Biochemist: The target is a DUF1080 domain-containing protein from Mucilaginibacter.

Its sequence is: MKKLFFLLAMLTSVGTAFSQKLDLQKMLAGHKLAGVPASDAQPMQDGDKKGITIKNNVWLTGVDFSYGTIEVDIKGRNEFLHSFPGIAFHAADTSKNYDVVYFRPFNFQHADTARRKWSVQYVSLPYYPYDRLRKENTGQFESEIFPNPKPGGWLHARIVVSRDSIKVYVNGMNKPSLVTKNLQMRPNGQVGLWADLTTADFANLSINKDN

The starting minibinder is: MKSFSEQLAETLVDKFGFPTDFVEYMAREEGLYEAFEGVEINFEKFTKEDFLKLLKGLNKKIYELFIEYIKK

Folding the sequences together gives this model.
């Protein structure tokens, strides 16, 4: 009776309770964020979302990510061809040698419905940018998101990174919005908050490492 | 309410008929929006010829990439 209860308790606590919540405002204040130029990251609060606004890519110092799950709330801008927020991972030295999952918020609910298929994107830089993937592998590395998020609103991204695949789940859906190969099969690297051309807001970042 | 960059992108795609992925590439990789920094445009009267003439004076490299695309 007594020994069995110990084993059950230990098995449940080991298997279910481990994630690394990352307080972005605390990290900013504690100089745990790097980027060129990192000075443009600012604390922000939008209702119950507490986090940071970035103007340029921002890298998490002291984080080495291999495989597992990255979760984050992201708010982009409804600005046609001007807002590309996302998460970079497997960066060796924060050069352009990294993978990115990013969004085109201006496409989520675009009146031209043909553009909505370009809502969530995976790339593996520098060799597999969006234009090469769209030309050579049309429809394989980007997708529409269902249900379509509000372009200027918050979305929740759950990015599952394995050796062989990248899966992206949006707003708690059980079905992934995107499933792709892990193109360069990078074994590990840094994680970044990523935005091209304009600012983006990030909150509620967590990383769950496999192993 | 629309930013200058958004109005420029919409004009190039919707009015001048450039493909969306070409304009996106020029914006993200070649500095299209930065080339137009500080420029004022009356988008109602702005033509494709006006765009090419203005771009030639602002950034020769970007201009040549647009001309190369048109000739395809």

Structural biologist: All the structures and outcomes here are computed predictions, untested by experiment.

Biochemist: The first mutant changes the binder's Thr20 to Val and Tyr25 to Lys, both in helix 2. What happens?

Structural biologist: It is a predicted gain, and becomes the running best. Thr20 rests against the target's Leu81, while Val20 also reaches Trp118. Lys25 keeps the backbone hydrogen bond to target Tyr130 and replaces simple packing against Asp131 with a salt bridge, although binder Glu29 now lies near that same negative charge. Both substitutions look chemically well matched, but their contributions can't be separated.

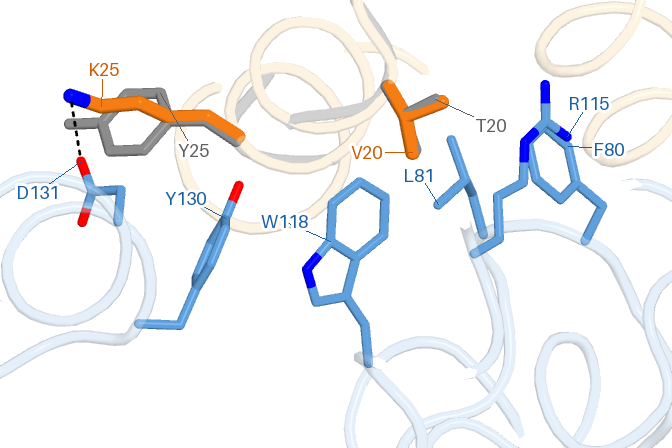
Thr20 to Val and Tyr25 to Lys, with old side chains gray, new ones orange, and target residues including Leu81, Trp118, Tyr130 and Asp131 blue. Throughout, dashed lines are the polar contacts of just the one model drawn; a bond that most other predictions lack is treated as absent in the text.

Biochemist: What about taking that new Val20 to Glu?

Structural biologist: Predicted affinity decreases. Glu20 still touches the target's Leu81 and Trp118, adds Phe80, and even forms a salt bridge with Arg115. Placing a charge among those hydrophobic side chains probably costs more than the bridge returns, so Val20 stays.

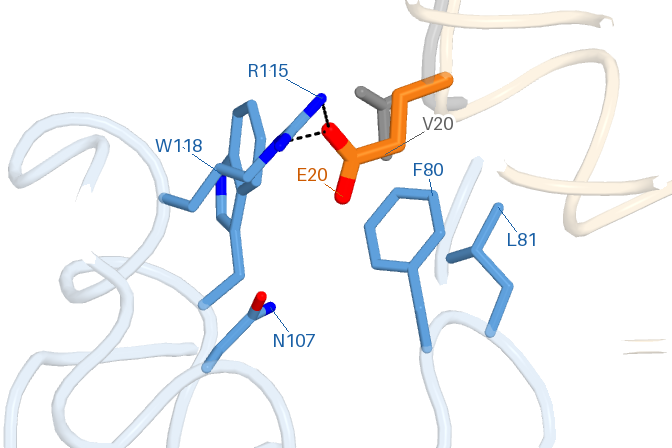
Val20 to Glu beside target Phe80, Leu81, Arg115 and Trp118.

Biochemist: And Asp14 to Glu in helix 1, with Arg28 to Ser in helix 2?

Structural biologist: That is a large predicted loss, and the mutant can't be placed reliably on the target. In the running best, Asp14 pairs with target Arg115. Arg28 lies against the target's Phe84, Tyr102 and Leu197, hydrogen-bonds to Tyr102 and forms a salt bridge with Asp196. Serine seems too short for that job, though Glu14 may share the blame.

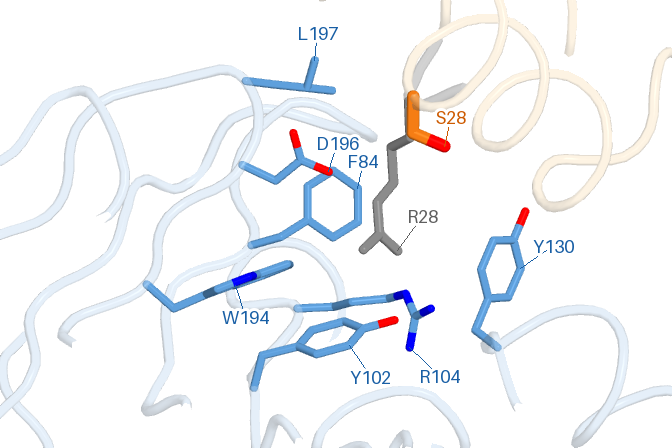
Arg28 to Ser, overlaid on the earlier design's pose, near target Phe84, Tyr102, Asp196 and Leu197.

Biochemist: How do Glu6 to Arg and Val23 to Ile fare together?

Structural biologist: They are predicted to weaken binding greatly. Glu6, in helix 1, touches target Glu79 and Phe80 and hydrogen-bonds to the Phe80 backbone, while Val23, in helix 2, meets Leu81. Neither replacement holds a consistent target contact. The added bulk may fit poorly at either position.

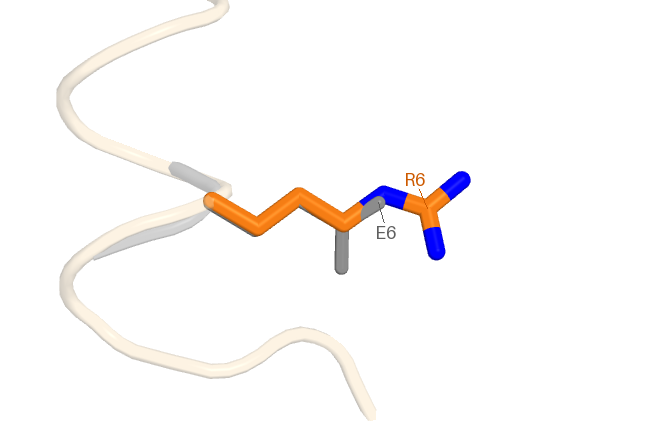
Glu6 to Arg, with the old binder overlaid on the new pose and no target residue near enough to show.

Biochemist: Suppose Ser5 to Asp, in helix 1, accompanies Val20 to Glu.

Structural biologist: Predicted affinity decreases sharply. Asp5 keeps serine's contact with target His82 and adds a hydrogen bond to it, while Glu20 again pairs with Arg115. Glu20 alone does less harm, which suggests that Asp5 adds a cost here, though its contacts don't reveal why.

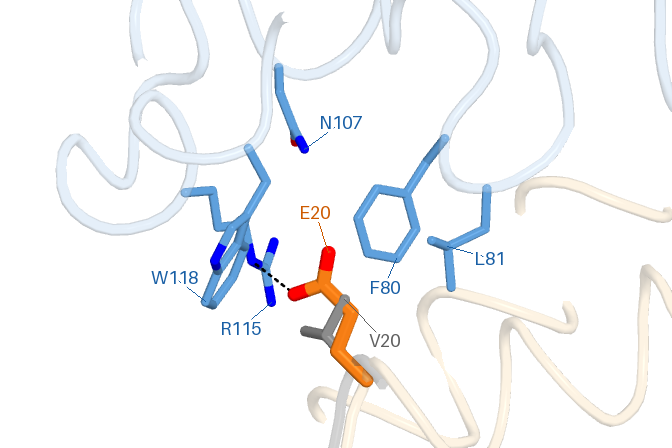
Val20 to Glu among target Phe80, Leu81, Asn107, Arg115 and Trp118.

Biochemist: What does Lys25 to Arg do?

Structural biologist: Predicted affinity is essentially unchanged, so Lys25 stays. Arginine makes the same backbone hydrogen bond to target Tyr130 and the same salt bridge with Asp131. Either positive side chain appears to serve.

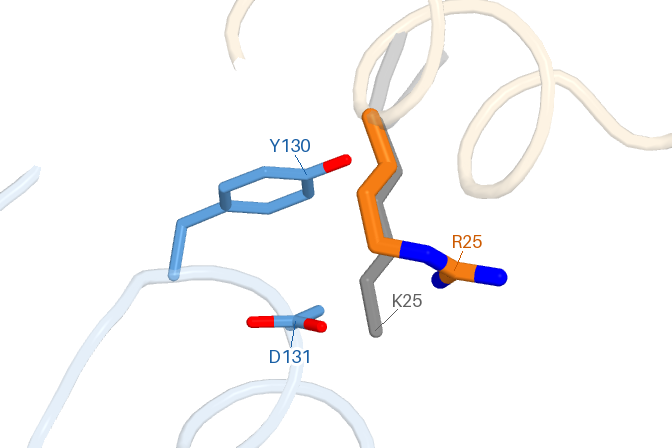
Lys25 to Arg next to target Tyr130 and Asp131.

Biochemist: And Arg28 to Met on its own?

Structural biologist: It is expected to reduce affinity substantially. Methionine touches the target's Phe84 and Tyr130, but gives up Leu197, the Tyr102 hydrogen bond and the Asp196 salt bridge. Arginine's charged tip therefore seems important, despite sitting near the target's positive Arg104.

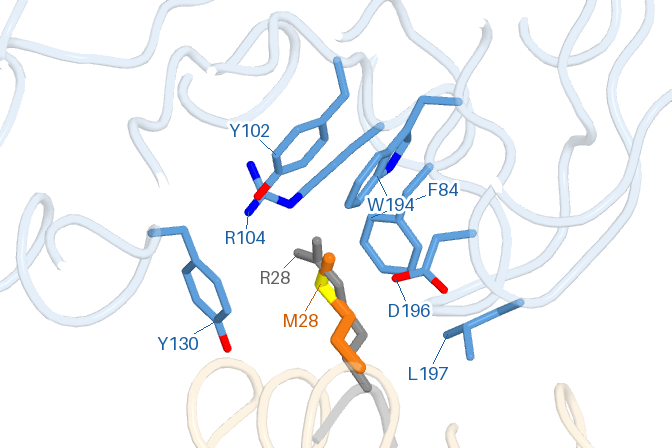
Arg28 to Met with target Phe84, Tyr102, Arg104, Tyr130 and Asp196.

Biochemist: What if Arg28 to Met comes with Glu24 to Gln, one helical turn away?

Structural biologist: Again there is a large predicted loss. Glu24 lies against target Leu81, Phe84 and Tyr130 and forms a salt bridge with Arg104. Gln24 loses Leu81 and trades the bridge for hydrogen bonds to Tyr102 and Arg104. Met28 touches target Phe84, Trp194 and Asp196, but has no charge to offer. Since Met28 is so costly alone, glutamine's own effect is unclear.

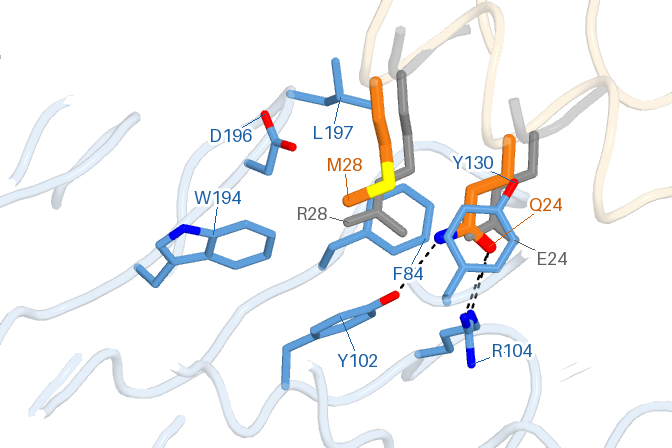
Arg28 to Met and Glu24 to Gln near target Phe84, Tyr102, Arg104, Trp194 and Asp196.

Biochemist: How about Glu10 to Met with Asp21 to Ile?

Structural biologist: The pair is predicted to weaken binding severely, and no trustworthy bound arrangement emerges. In the running best, Glu10 in helix 1 leans on target Phe80, and Asp21 in helix 2 has a backbone hydrogen bond with Tyr130. Both substitutions swap an acid for a hydrophobic side chain, but I can't tell which matters more.

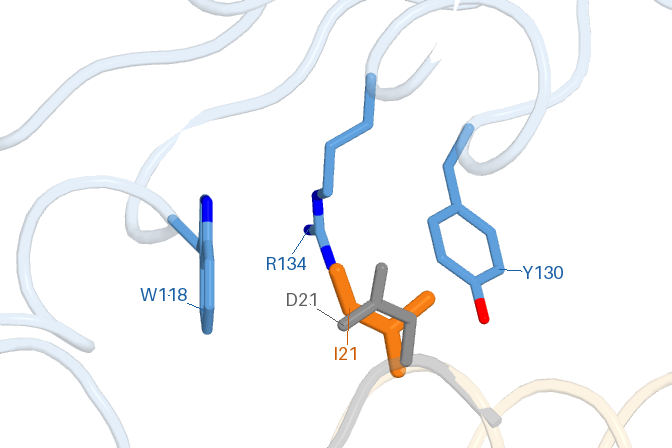
Asp21 to Ile, overlaid on the earlier design's pose, beside target Trp118, Tyr130 and Arg134.

Biochemist: What comes of Phe4 to Gln, in helix 1?

Structural biologist: It is expected to enhance affinity, and this mutant becomes the running best. Neither residue has a lasting contact with the target, so the contacts don't explain it. A polar side chain might simply suit the start of this helix better.

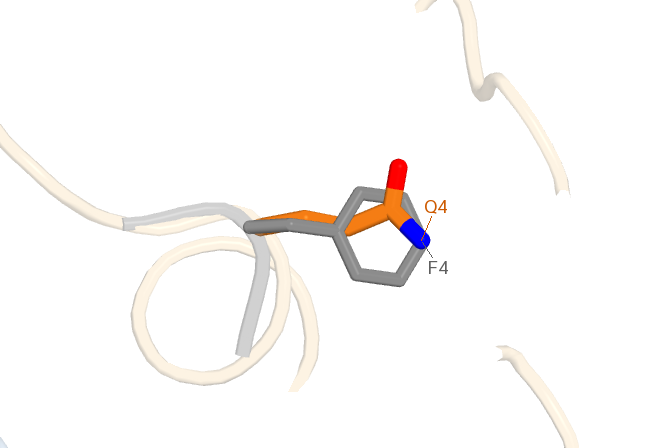
Phe4 to Gln, with no target residue close enough to draw.

Biochemist: With Gln4 in place, what does Arg28 to Met do?

Structural biologist: Predicted affinity again decreases steeply. Met28 retains only target Phe84, and extra packing between binder Glu24 and target Arg104 doesn't compensate. This reinforces the inference that arginine's bonds to Tyr102 and Asp196 matter.

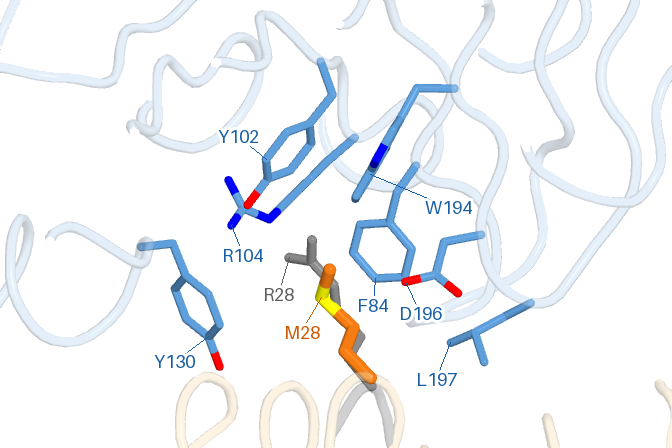
Arg28 to Met amid target Phe84, Tyr102, Arg104 and Asp196.

Biochemist: And Asp21 to Gln together with Glu24 to Phe?

Structural biologist: That brings a large predicted loss, with a placement too uncertain to read new contacts from. Phenylalanine can't reproduce Glu24's salt bridge with target Arg104, and its ring may crowd the site. Replacing Asp21, beside target Tyr130, could also contribute.

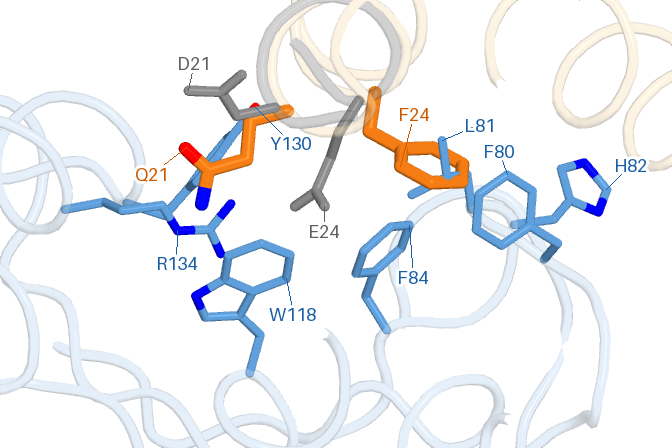
Glu24 to Phe and Asp21 to Gln, overlaid on the earlier design's pose, near target Leu81, Phe84, Tyr130 and Arg134.

Biochemist: What about Glu29 to Phe, further along helix 2?

Structural biologist: Predicted binding stays about the same, and Glu29 is retained. Phenylalanine removes a negative charge near target Asp131 and settles against Tyr130. Binder Lys25 also leans on Tyr130 now, but loses its salt bridge with Asp131, so the effects may cancel.

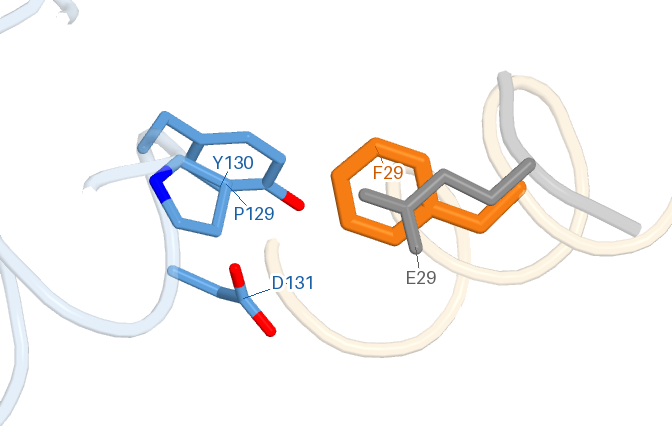
Glu29 to Phe beside target Pro129, Tyr130 and Asp131.

Biochemist: How do Met1 to Glu and Phe46 to Met turn out?

Structural biologist: There is no appreciable change in predicted affinity, and neither is kept. Both positions lie in binder loops and make no persistent target contact before or after, which fits that result.

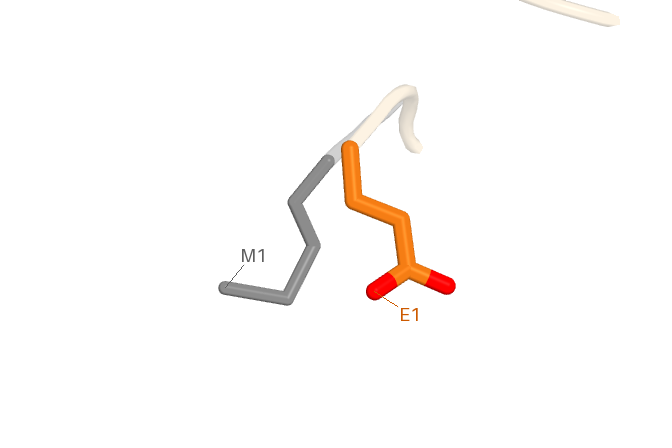
Met1 to Glu, with no target residue within drawing range.

Biochemist: And Ala27 to Val in helix 2, with Lys60 to Pro in helix 5?

Structural biologist: Predicted affinity holds roughly level, so the running best stands. Like alanine, Val27 only grazes target Leu81 and Leu197, while binder Arg28 loses its contact with Leu197. Neither lysine nor proline at position 60 engages the target consistently.

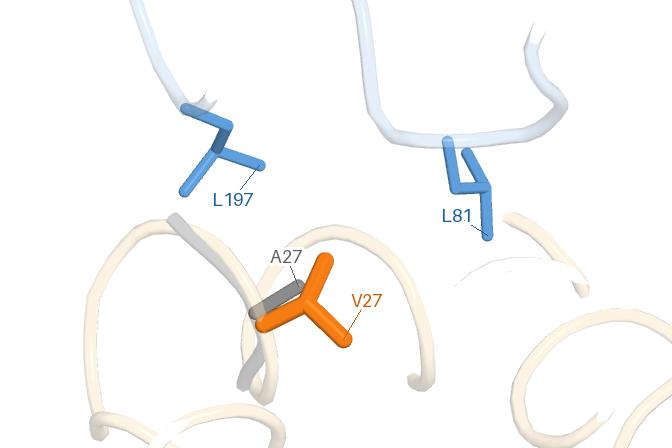
Ala27 to Val near target Leu81 and Leu197.

Biochemist: What if Ala27 to Val is paired with Glu6 to Ala?

Structural biologist: That combination is predicted to strengthen binding, and both are kept. Ala6 still touches target Glu79 but lets go of Phe80, and binder Ser3 gains hydrogen bonds to Glu79 and His82. Val27 now sits against target Leu197, which Arg28 again leaves. Removing an acid beside Glu79 may let the binder's N-terminus settle closer, but neither substitution appears alone, so the credit belongs to the pair.

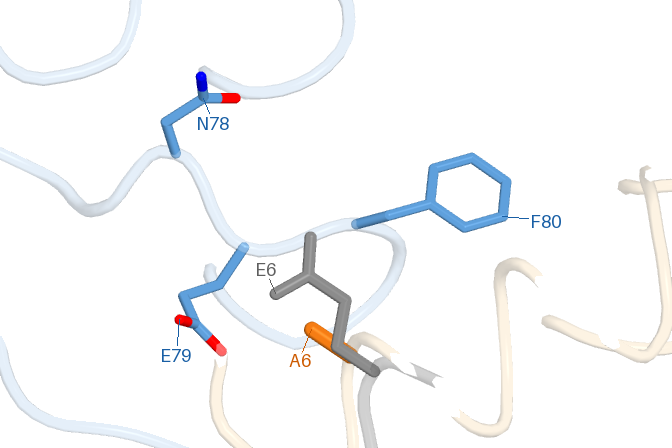
Glu6 to Ala beside target Asn78, Glu79 and Phe80.

Biochemist: Which design comes out best overall?

Structural biologist: That mutant, which is a large predicted gain over the start and has a confidently modelled interface. It carries Phe4 to Gln, Glu6 to Ala, Thr20 to Val, Tyr25 to Lys and Ala27 to Val.

Its sequence is: MKSQSAQLAETLVDKFGFPVDFVEKMVREEGLYEAFEGVEINFEKFTKEDFLKLLKGLNKKIYELFIEYIKK

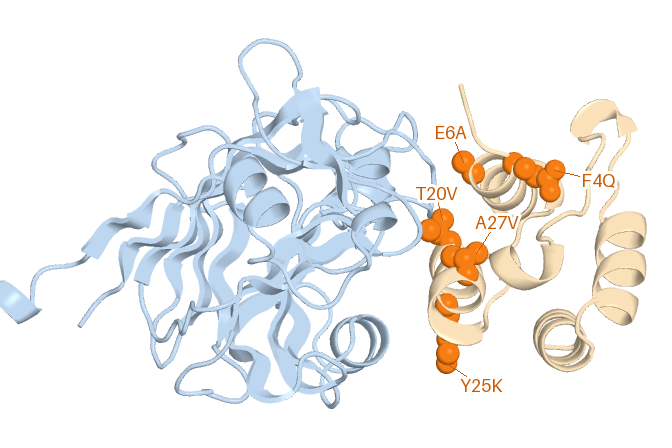
The whole final complex, with the target pale blue, the binder pale orange and side chains that differ from the start as orange spheres.

Biochemist: So what does this target want from a binder?

Structural biologist: The predictions favor hydrophobic packing flanked by matched charges. The binder's Ala9, Val13, Val20 and Val23 cover the target patch formed by Phe80, Leu81 and Trp118. Binder Val27 and Tyr33 meet Leu197, and Tyr33 also hydrogen-bonds to the Leu81 backbone.

Among the charges, the best-supported need is arginine at binder position 28, reaching target Tyr102 and Asp196. Position 25 takes lysine or arginine opposite Asp131. In the final model, the binder's acidic Asp14, Asp21 and Glu24 pair with target Arg115, Arg134 and Arg104, respectively, though none is varied alone. Near the binder's N-terminus, the favored arrangement has a hydrogen-bonding Ser3, a polar Gln4 and small residues at positions 5 and 6.

The predictions argue against replacing Arg28 or putting glutamate at position 20, even with the salt bridge it brings. More tentatively, since the evidence comes from paired substitutions, they disfavor aspartate at 5, extra bulk at 6 and 23, and hydrophobic replacements for the acids at 10, 21 and 24.